# Stepwise mutation of a minibinder against a Chloroflexota hemin receptor

Target, a hemin receptor from Chloroflexota (possibly a single domain): MSLTDKQRQLVSASFAQLVPVTKEATSVFYNHLWSIAPETKTMFHLEDIEQQGIKLMQTLGIAVRAIHDLNTIGPFLYDLGQRHITYGVSKDQYNLVKSALLTMIEHCLGGDFTPEVREAWDVTYNIITDLTLTAYD

Starting binder, 88 residues: MKLPSKEEYEKYEKELDRLEKILKEGRKLTPEEKEFAFKLQKIAFFIKFGDEAVELLEQEGPFPEKSYKYLIKTLKEFVKEQLKKLNQ

Predicted structure:
């Protein structure tokens, strides 16, 4: 599955809106994730949560920039998947993470979170996680 | 970061071909061979994604053993792309 040029533009533009509000965005992400999947909370160091949120946004930004160059980022995503296995992250939790991600983006964009933006992010996340999930095999 | 010359990329291409053959024959890469692959991956990240991406890659540490076949394949494609650009 691939993104259209329009979808890539929508993802890039909407991601740029998240960057200035990284602390708020990641707070929304964690609160939603922990609400729908409380067992995931033990995977985070609360004293380092702000720094973990910065790393989350940095990783997401690289993935957004790399969506048309998946070959270059592929080994990194595979390694990320292997680290998640070590931490006990299940495949099913990737869908819960998608829900938290989309909730974060919706919160930050408000009315700019159109059905077209939502679909573009859904496709983007699925492409990224398809590569990441190859580590589970 | 210092970007490779055309001659350096040509040398890298030959080394990557050698490493791919080694992995296909079932031998693990040596630590020195793994360091070469990691250095080249950092160059690829820098060119494609910038300094922030290199920093993130360095924080993750060395690749797991299973990743090297995949990594070498992607690095070969990267080097071919760079040589094509430098020949234009």
């Amino acid at each position: 599955m691939s993104l259209t040029d329009k979808q890539r533009q929508l993802v890039s533009a909407s991601f740029a809106q998240l960057v200035p509000v990284t602390k708020e965005a990641t707070s929304v992400f964690y609160n939603h994730l922990w609400s729908i999947a409380p067992e995931t909370k033990t995977m985070f160091h609360l004293e380092d949560i702000e720094q973990q949120g910065i790393k989350l946004m940095q990783t997401l930004g690289i993935a957004v920039r790399a969506i048309h160059d998946l070959n270059t980022i592929g080994p990194f995503l595979y390694d990320l998947g292997q680290r998640h296995i070590t931490y006990g992250v299940s495949k099913d939790q990737y869908n819960l993470v998608k829900s938290a991600l989309l909730t974060m983006i919706e919160h930050c964009l408000g009315g700019d979170f159109t059905p077209e933006v939502r679909e573009a992010w859904d496709v983007t996340y699925n492409i990224i996680t398809d590569l990441t999930l190859t580590a589970y095999d | 970061m210092k970007l490779p010359s055309k001659e350096e990329y040509e040398k890298y291409e030959k080394e990557l071909d050698r490493l791919e053959k080694i992995l296909k024959e079932g031998r693990k890469l040596t630590p020195e061979e793994k360091e070469f692959a990691f250095k080249l991956q950092k160059i690829a990240f820098f060119i494609k994604f910038g300094d922030e991406a290199v920093e993130l890659l360095e924080q993750e540490g060395p690749f797991p053993e299973k990743s090297y076949k995949y990594l070498i394949k992607t690095l070969k494609e990267f080097v071919k792309e760079q040589l094509k650009k430098l020949n234009q």

The target site comprised mainly helical residues between T59 and T86, together with the loop residue D69 and the more distant L131. All structures and effects on binding reported here were computed predictions, not measurements.

A script chose the mutations, and each variant was built on and compared with the best design so far, the incumbent. The starting binder had no reliably predicted binding pose.

## 1. K48F

Applied to the starting binder, K48F was predicted to be detrimental to binding. It replaced a positive charge in helix 2 with an aromatic ring. Neither design docked reliably, so contacts could not explain the decline, and K48 was retained.

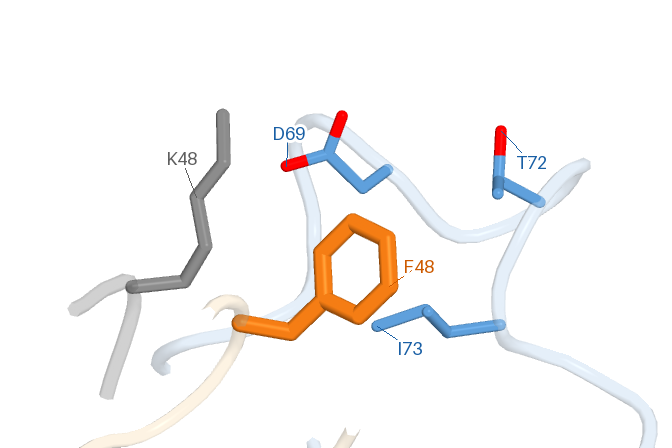
K48F near target D69, T72 and I73, with the old side chain in gray, the new in orange and target residues in blue. Dashes in these pictures mark polar contacts in a single prediction; the text goes by what most predictions agree on, which may be fewer bonds.

## 2. F49D+Y70H+E77Q

With F49D+Y70H+E77Q, predicted engagement with the target faded. The mutations put an acid in helix 2, and a smaller ring and a neutral amide in helix 4. The pose remained uncertain, leaving the loss unexplained. The starting binder stayed the incumbent.

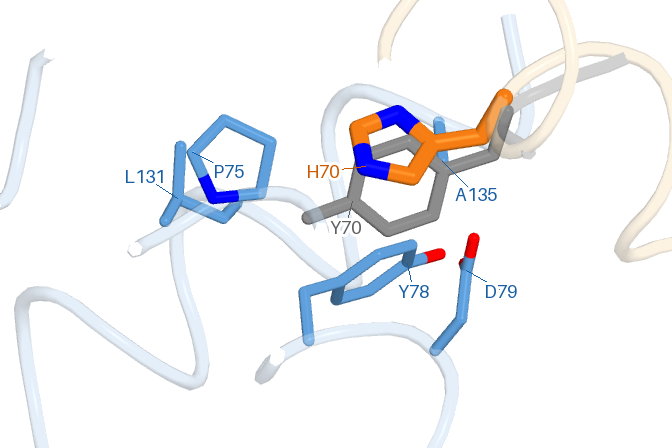
Y70H near target P75, Y78 and D79, with the old binder overlaid on the new pose.

## 3. F49L+E52D+F63M

For modelled binding, F49L+E52D+F63M was beneficial, and a credible pose emerged. Binder L49 in helix 2 packed against target R65 and A66, with a backbone hydrogen bond to R65. Binder D52 in helix 3 formed a salt bridge with the same arginine, while M63, in a loop, only grazed target D79 and R83.

Arginine offers both an aliphatic stem and a charged tip, which may explain why a leucine and an acid suited this patch. No mutation could be credited alone, and all three were carried forward.

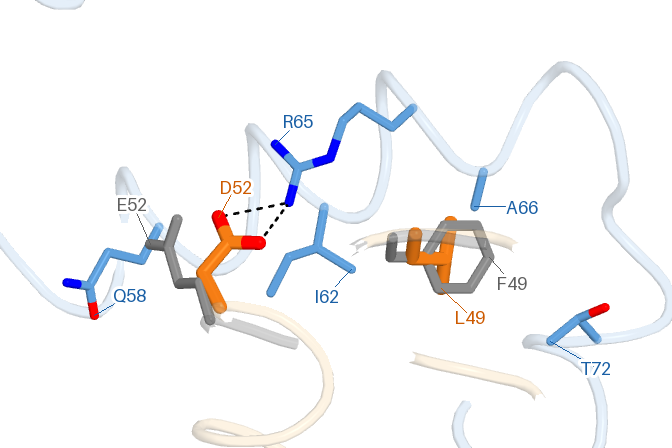
F49L and E52D near target I62, R65 and A66.

## 4. E60M+Y68F

E60M+Y68F was predicted to benefit binding. Binder loop residue E60 had rested against target F76 and formed a salt bridge with R83. M60 gave up the charge pair but packed against F76, D79, L80 and R83, with a backbone hydrogen bond to R83. A flexible nonpolar chain plausibly suited the surface around F76 and L80.

Position 68 in helix 4 made no persistent target contact in either form, although an indirect contribution could not be excluded. The variant became the incumbent.

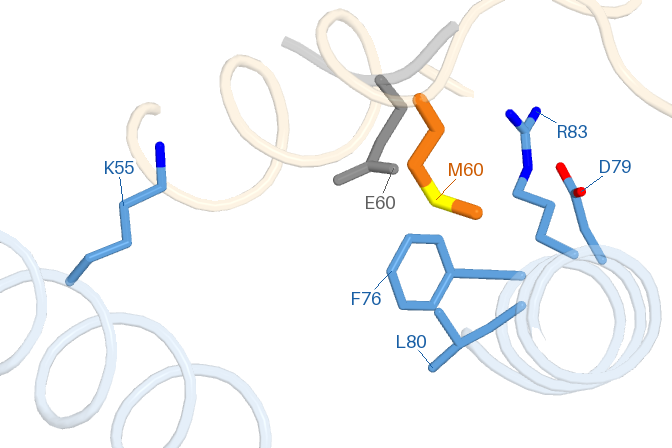
E60M near target F76, D79, L80 and R83.

## 5. L57V+M63N+Y70I

The L57V+M63N+Y70I variant likely engaged the target less well in the model. Shortening binder L57 in helix 3 removed its light contact with target F76. In helix 4, I70 kept the tyrosine's contacts with target P75 and Y78 but not G74. Binder N63 and S67 gained hydrogen bonds to target D79, while binder P62 lost its backbone bond to R83.

The new polar contacts apparently did not offset the losses, and the incumbent was kept.

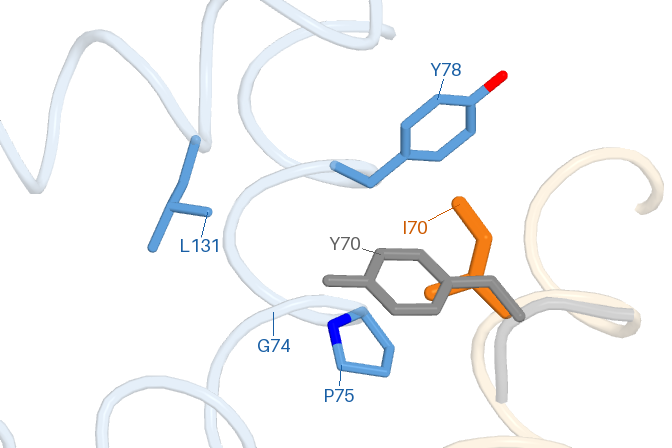
Y70I near target G74, P75 and Y78.

## 6. L49Q

For predicted binding, L49Q was very harmful. Binder L49 had packed against target R65 and A66 and hydrogen-bonded to R65 through the backbone. Q49 still hydrogen-bonded to R65 but packed against I62 instead, and binder T74 picked up a contact with target N71.

The result suggested that nonpolar packing on R65 and A66 was worth more than an amide could supply. L49 was retained.

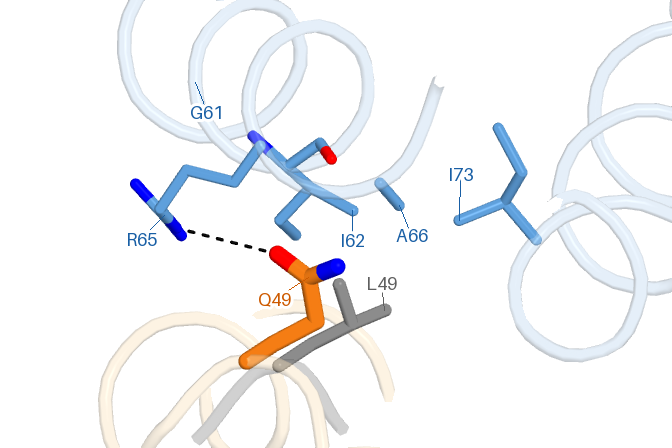
L49Q near target I62, R65 and A66.

## 7. A53I

A53I was predicted to be strongly detrimental to binding. This helix 3 position packed against target I62 both before and after, so the contacts did not account for the drop. A bulky, β-branched side chain may have crowded a space that fitted alanine. The mutation was discarded.

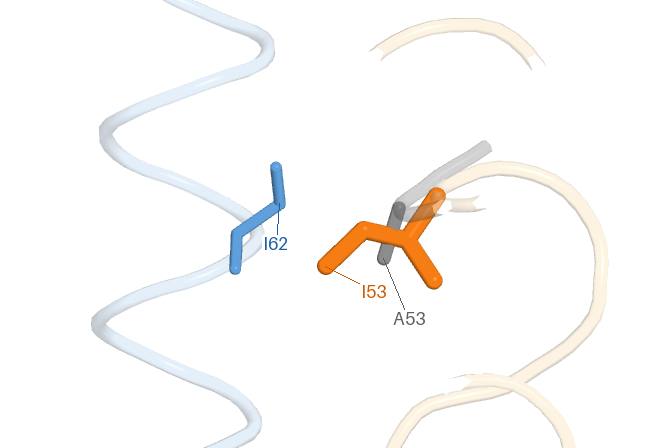
A53I beside target I62.

## 8. D52Q+L56I+L71Y

With D52Q+L56I+L71Y, predicted engagement fell sharply, and the binder no longer docked reliably. In the incumbent, binder D52 had touched target I62 and paired with R65, L56 in helix 3 had packed against I62 and F76, and L71 in helix 4 had rested on P75.

Removing the charge and reshaping both leucines could each have contributed, but their effects were not separable. None was kept.

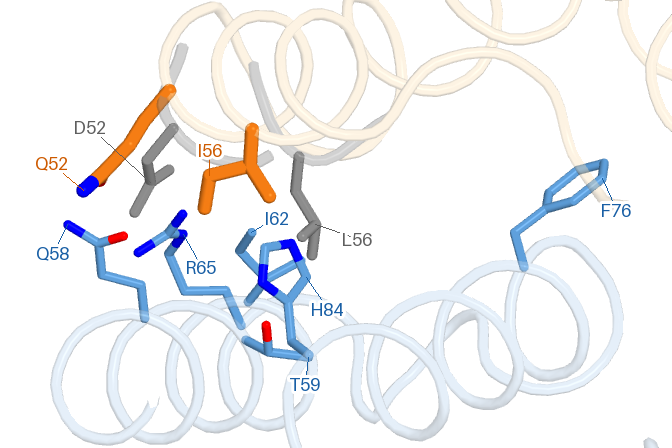
L56I and D52Q near target I62, R65 and F76.

## 9. T74I

For modelled binding, T74I was harmful. Binder T74 in helix 4 had packed against target P75; isoleucine preserved that contact and also reached N71. The contacts gave no clear reason for the decline, showing that touching more of the target did not guarantee a better prediction. T74 was retained.

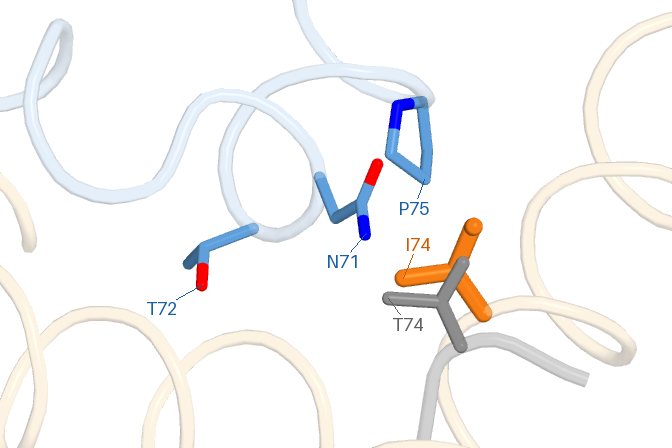
T74I near target N71, T72 and P75.

## 10. D52E+G61S

D52E+G61S was predicted to weaken binding. The longer binder E52 kept the salt bridge with target R65 but no longer packed against I62. In the loop, G61 had made a backbone hydrogen bond to target R83, whereas S61 only brushed it. Binder K66 gained a contact with target Y78.

Aspartate's shorter reach or glycine's backbone freedom may have mattered. The incumbent was unchanged.

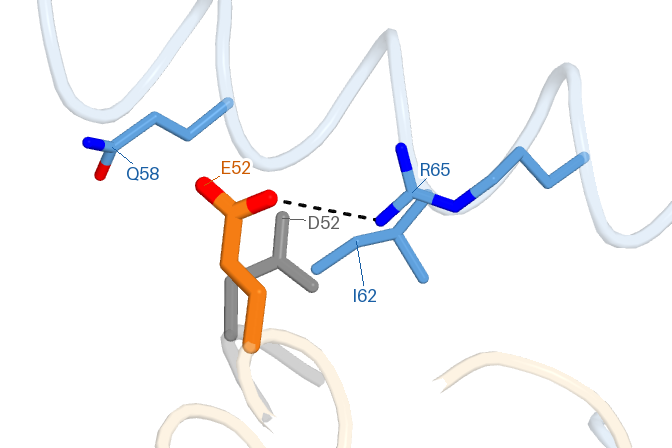
D52E near target Q58, I62 and R65.

## 11. L71F+T74I

The L71F+T74I variant's predicted engagement dropped steeply. Both helix 4 positions moved from target P75 to F76. Elsewhere, binder F45 lost its packing on target T72, L49 on R65, and P64 on Q82.

These scattered losses suggested that the larger side chains shifted the whole binder. Because T74I alone had cost less, L71F probably added to the damage. Neither was carried forward.

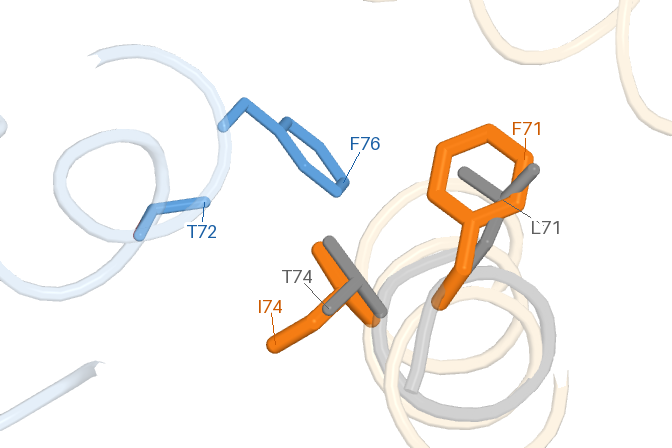
T74I and L71F near target T72 and F76, with the old binder overlaid on the new pose.

## 12. F45M+P64H+L71E

For predicted binding, F45M+P64H+L71E was essentially inconsequential. Binder F45 in helix 2 had covered target T72, I73 and F76, whereas M45 reached only I73. Loop residue P64 had packed against target D79 and Q82; H64 hydrogen-bonded to D79 through both backbone and side chain and packed against Q82 and R83.

Binder E71 still touched target P75, while binder M63 and S67 gained contacts around target Y78 and D79. Gains near the loop may have cancelled the loss at position 45. The incumbent stayed.

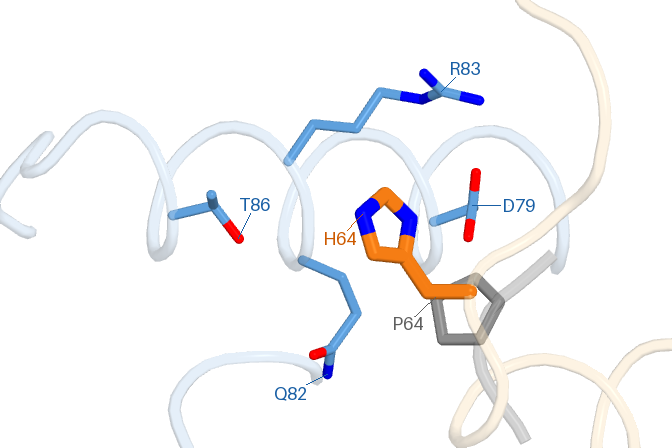
P64H near target D79, Q82, R83 and T86.

## 13. P62S

P62S was predicted to be roughly neutral for binding. The backbone hydrogen bond from this binder loop position to target R83 survived, consistent with an interaction that did not need the proline ring. Binder G61 lost its bond to R83 and A53 its packing on target I62, with little net effect. P62 was retained.

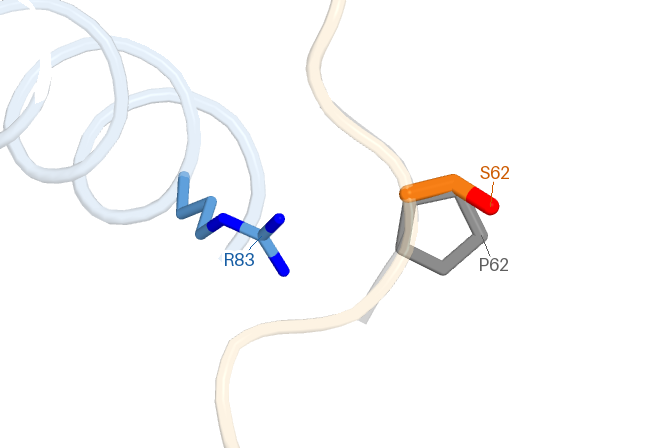
P62S beside target R83.

## 14. M60H+T74M

With M60H+T74M, predicted engagement remained about steady. Binder H60 kept the packing on target F76 and R83 and the backbone bond to R83. It exchanged packing on D79 and L80 for hydrogen bonds to D79 and R83. Binder M74 extended from target P75 to N71 and T72.

Binder M63 gained packing on target D79 and E77 a hydrogen bond to N71, but G61 and P62 lost their backbone bonds to R83, and P64 its contact with Q82. The exchanges appeared to balance, and the incumbent was kept.

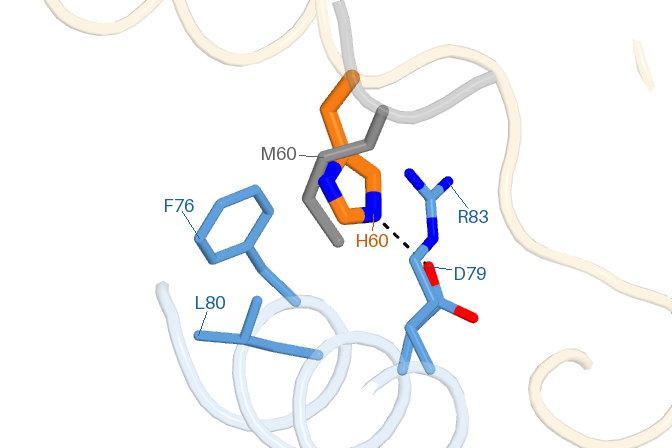
M60H near target F76, D79, L80 and R83.

## 15. D52E+A53L+S67M

For modelled binding, D52E+A53L+S67M was severely harmful, leaving no dependable pose. Binder D52 and A53 had sat against target I62, with D52 also paired to R65. Binder S67 in helix 4 had lightly touched target Y78, D79 and Q82.

Every mutation enlarged a side chain at the interface, so crowding was a plausible cause, in line with A53I. The variant was discarded.

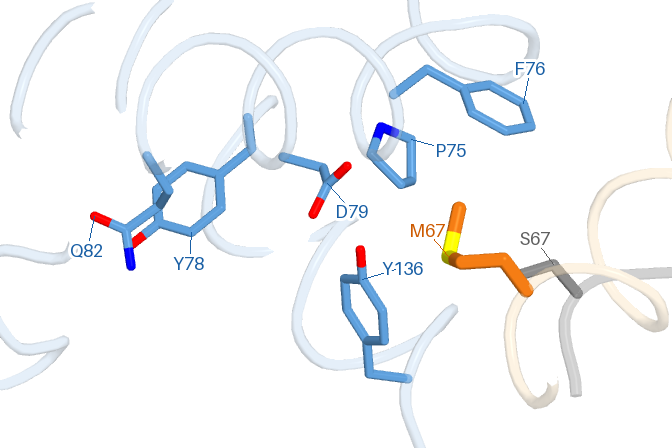
S67M near target Y78, D79 and Q82.

## 16. P64F

P64F was predicted to be strongly beneficial for binding. Where binder P64 had packed against target D79 and Q82, F64 spread across Q82, R83 and T86 and made a backbone hydrogen bond to D79. Binder M63 and S67 gained packing on D79, and S67 also hydrogen-bonded to it, although M60 lost its backbone bond to R83.

Replacing proline frees a backbone NH, which probably allowed the new bond. H64 had made that bond too, in a variant with other mutations, but had not reached T86, so the phenyl ring's wider coverage may also have helped. P64F was carried forward.

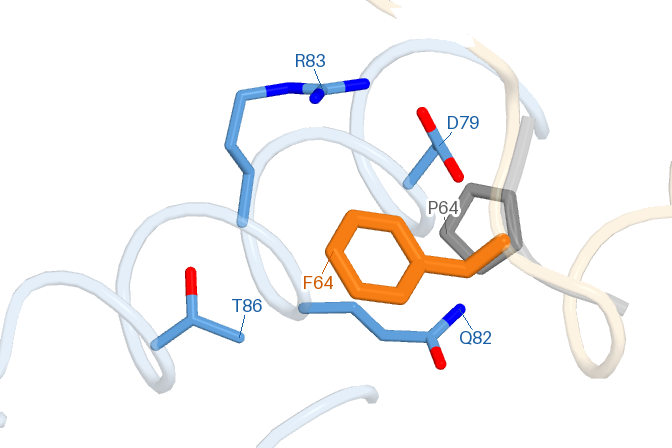
P64F near target D79, Q82, R83 and T86.

## Final design and requirements of the target

The best design carried F49L+E52D+E60M+F63M+P64F+Y68F. It had a confidently modelled interface and was predicted to bind far better than the starting binder.

Final sequence: MKLPSKEEYEKYEKELDRLEKILKEGRKLTPEEKEFAFKLQKIAFFIKLGDDAVELLEQMGPMFEKSFKYLIKTLKEFVKEQLKKLNQ

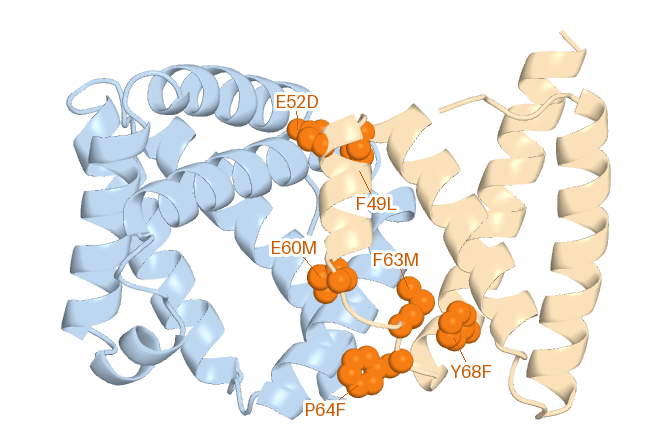
The final complex, with the target in pale blue, the binder in pale orange and side chains differing from the start as orange spheres.

Around target I62, R65 and A66, the predictions favored leucine at binder position 49, a short acid at 52 and a small residue at 53. Nearby, binder K48 formed a salt bridge with target D69. Target F76 was covered by nonpolar side chains, namely binder F45, L56, L57 and M60, while Y70, L71 and T74 lay against target P75.

From target D79 to T86, the predictions favored phenylalanine at binder position 64, with backbone hydrogen bonds to D79 from F64 and to R83 from G61 and P62. Binder S67 added hydrogen bonds to D79 and Q82. Serine was tolerated at position 62, as was histidine at 60 alongside T74M.

The predictions disfavored phenylalanine at binder position 48, glutamine at 49, added bulk at 53 and isoleucine at 74. Replacing D52 or placing an aromatic residue at 71 also fared poorly, although these were tested only in combination with other mutations.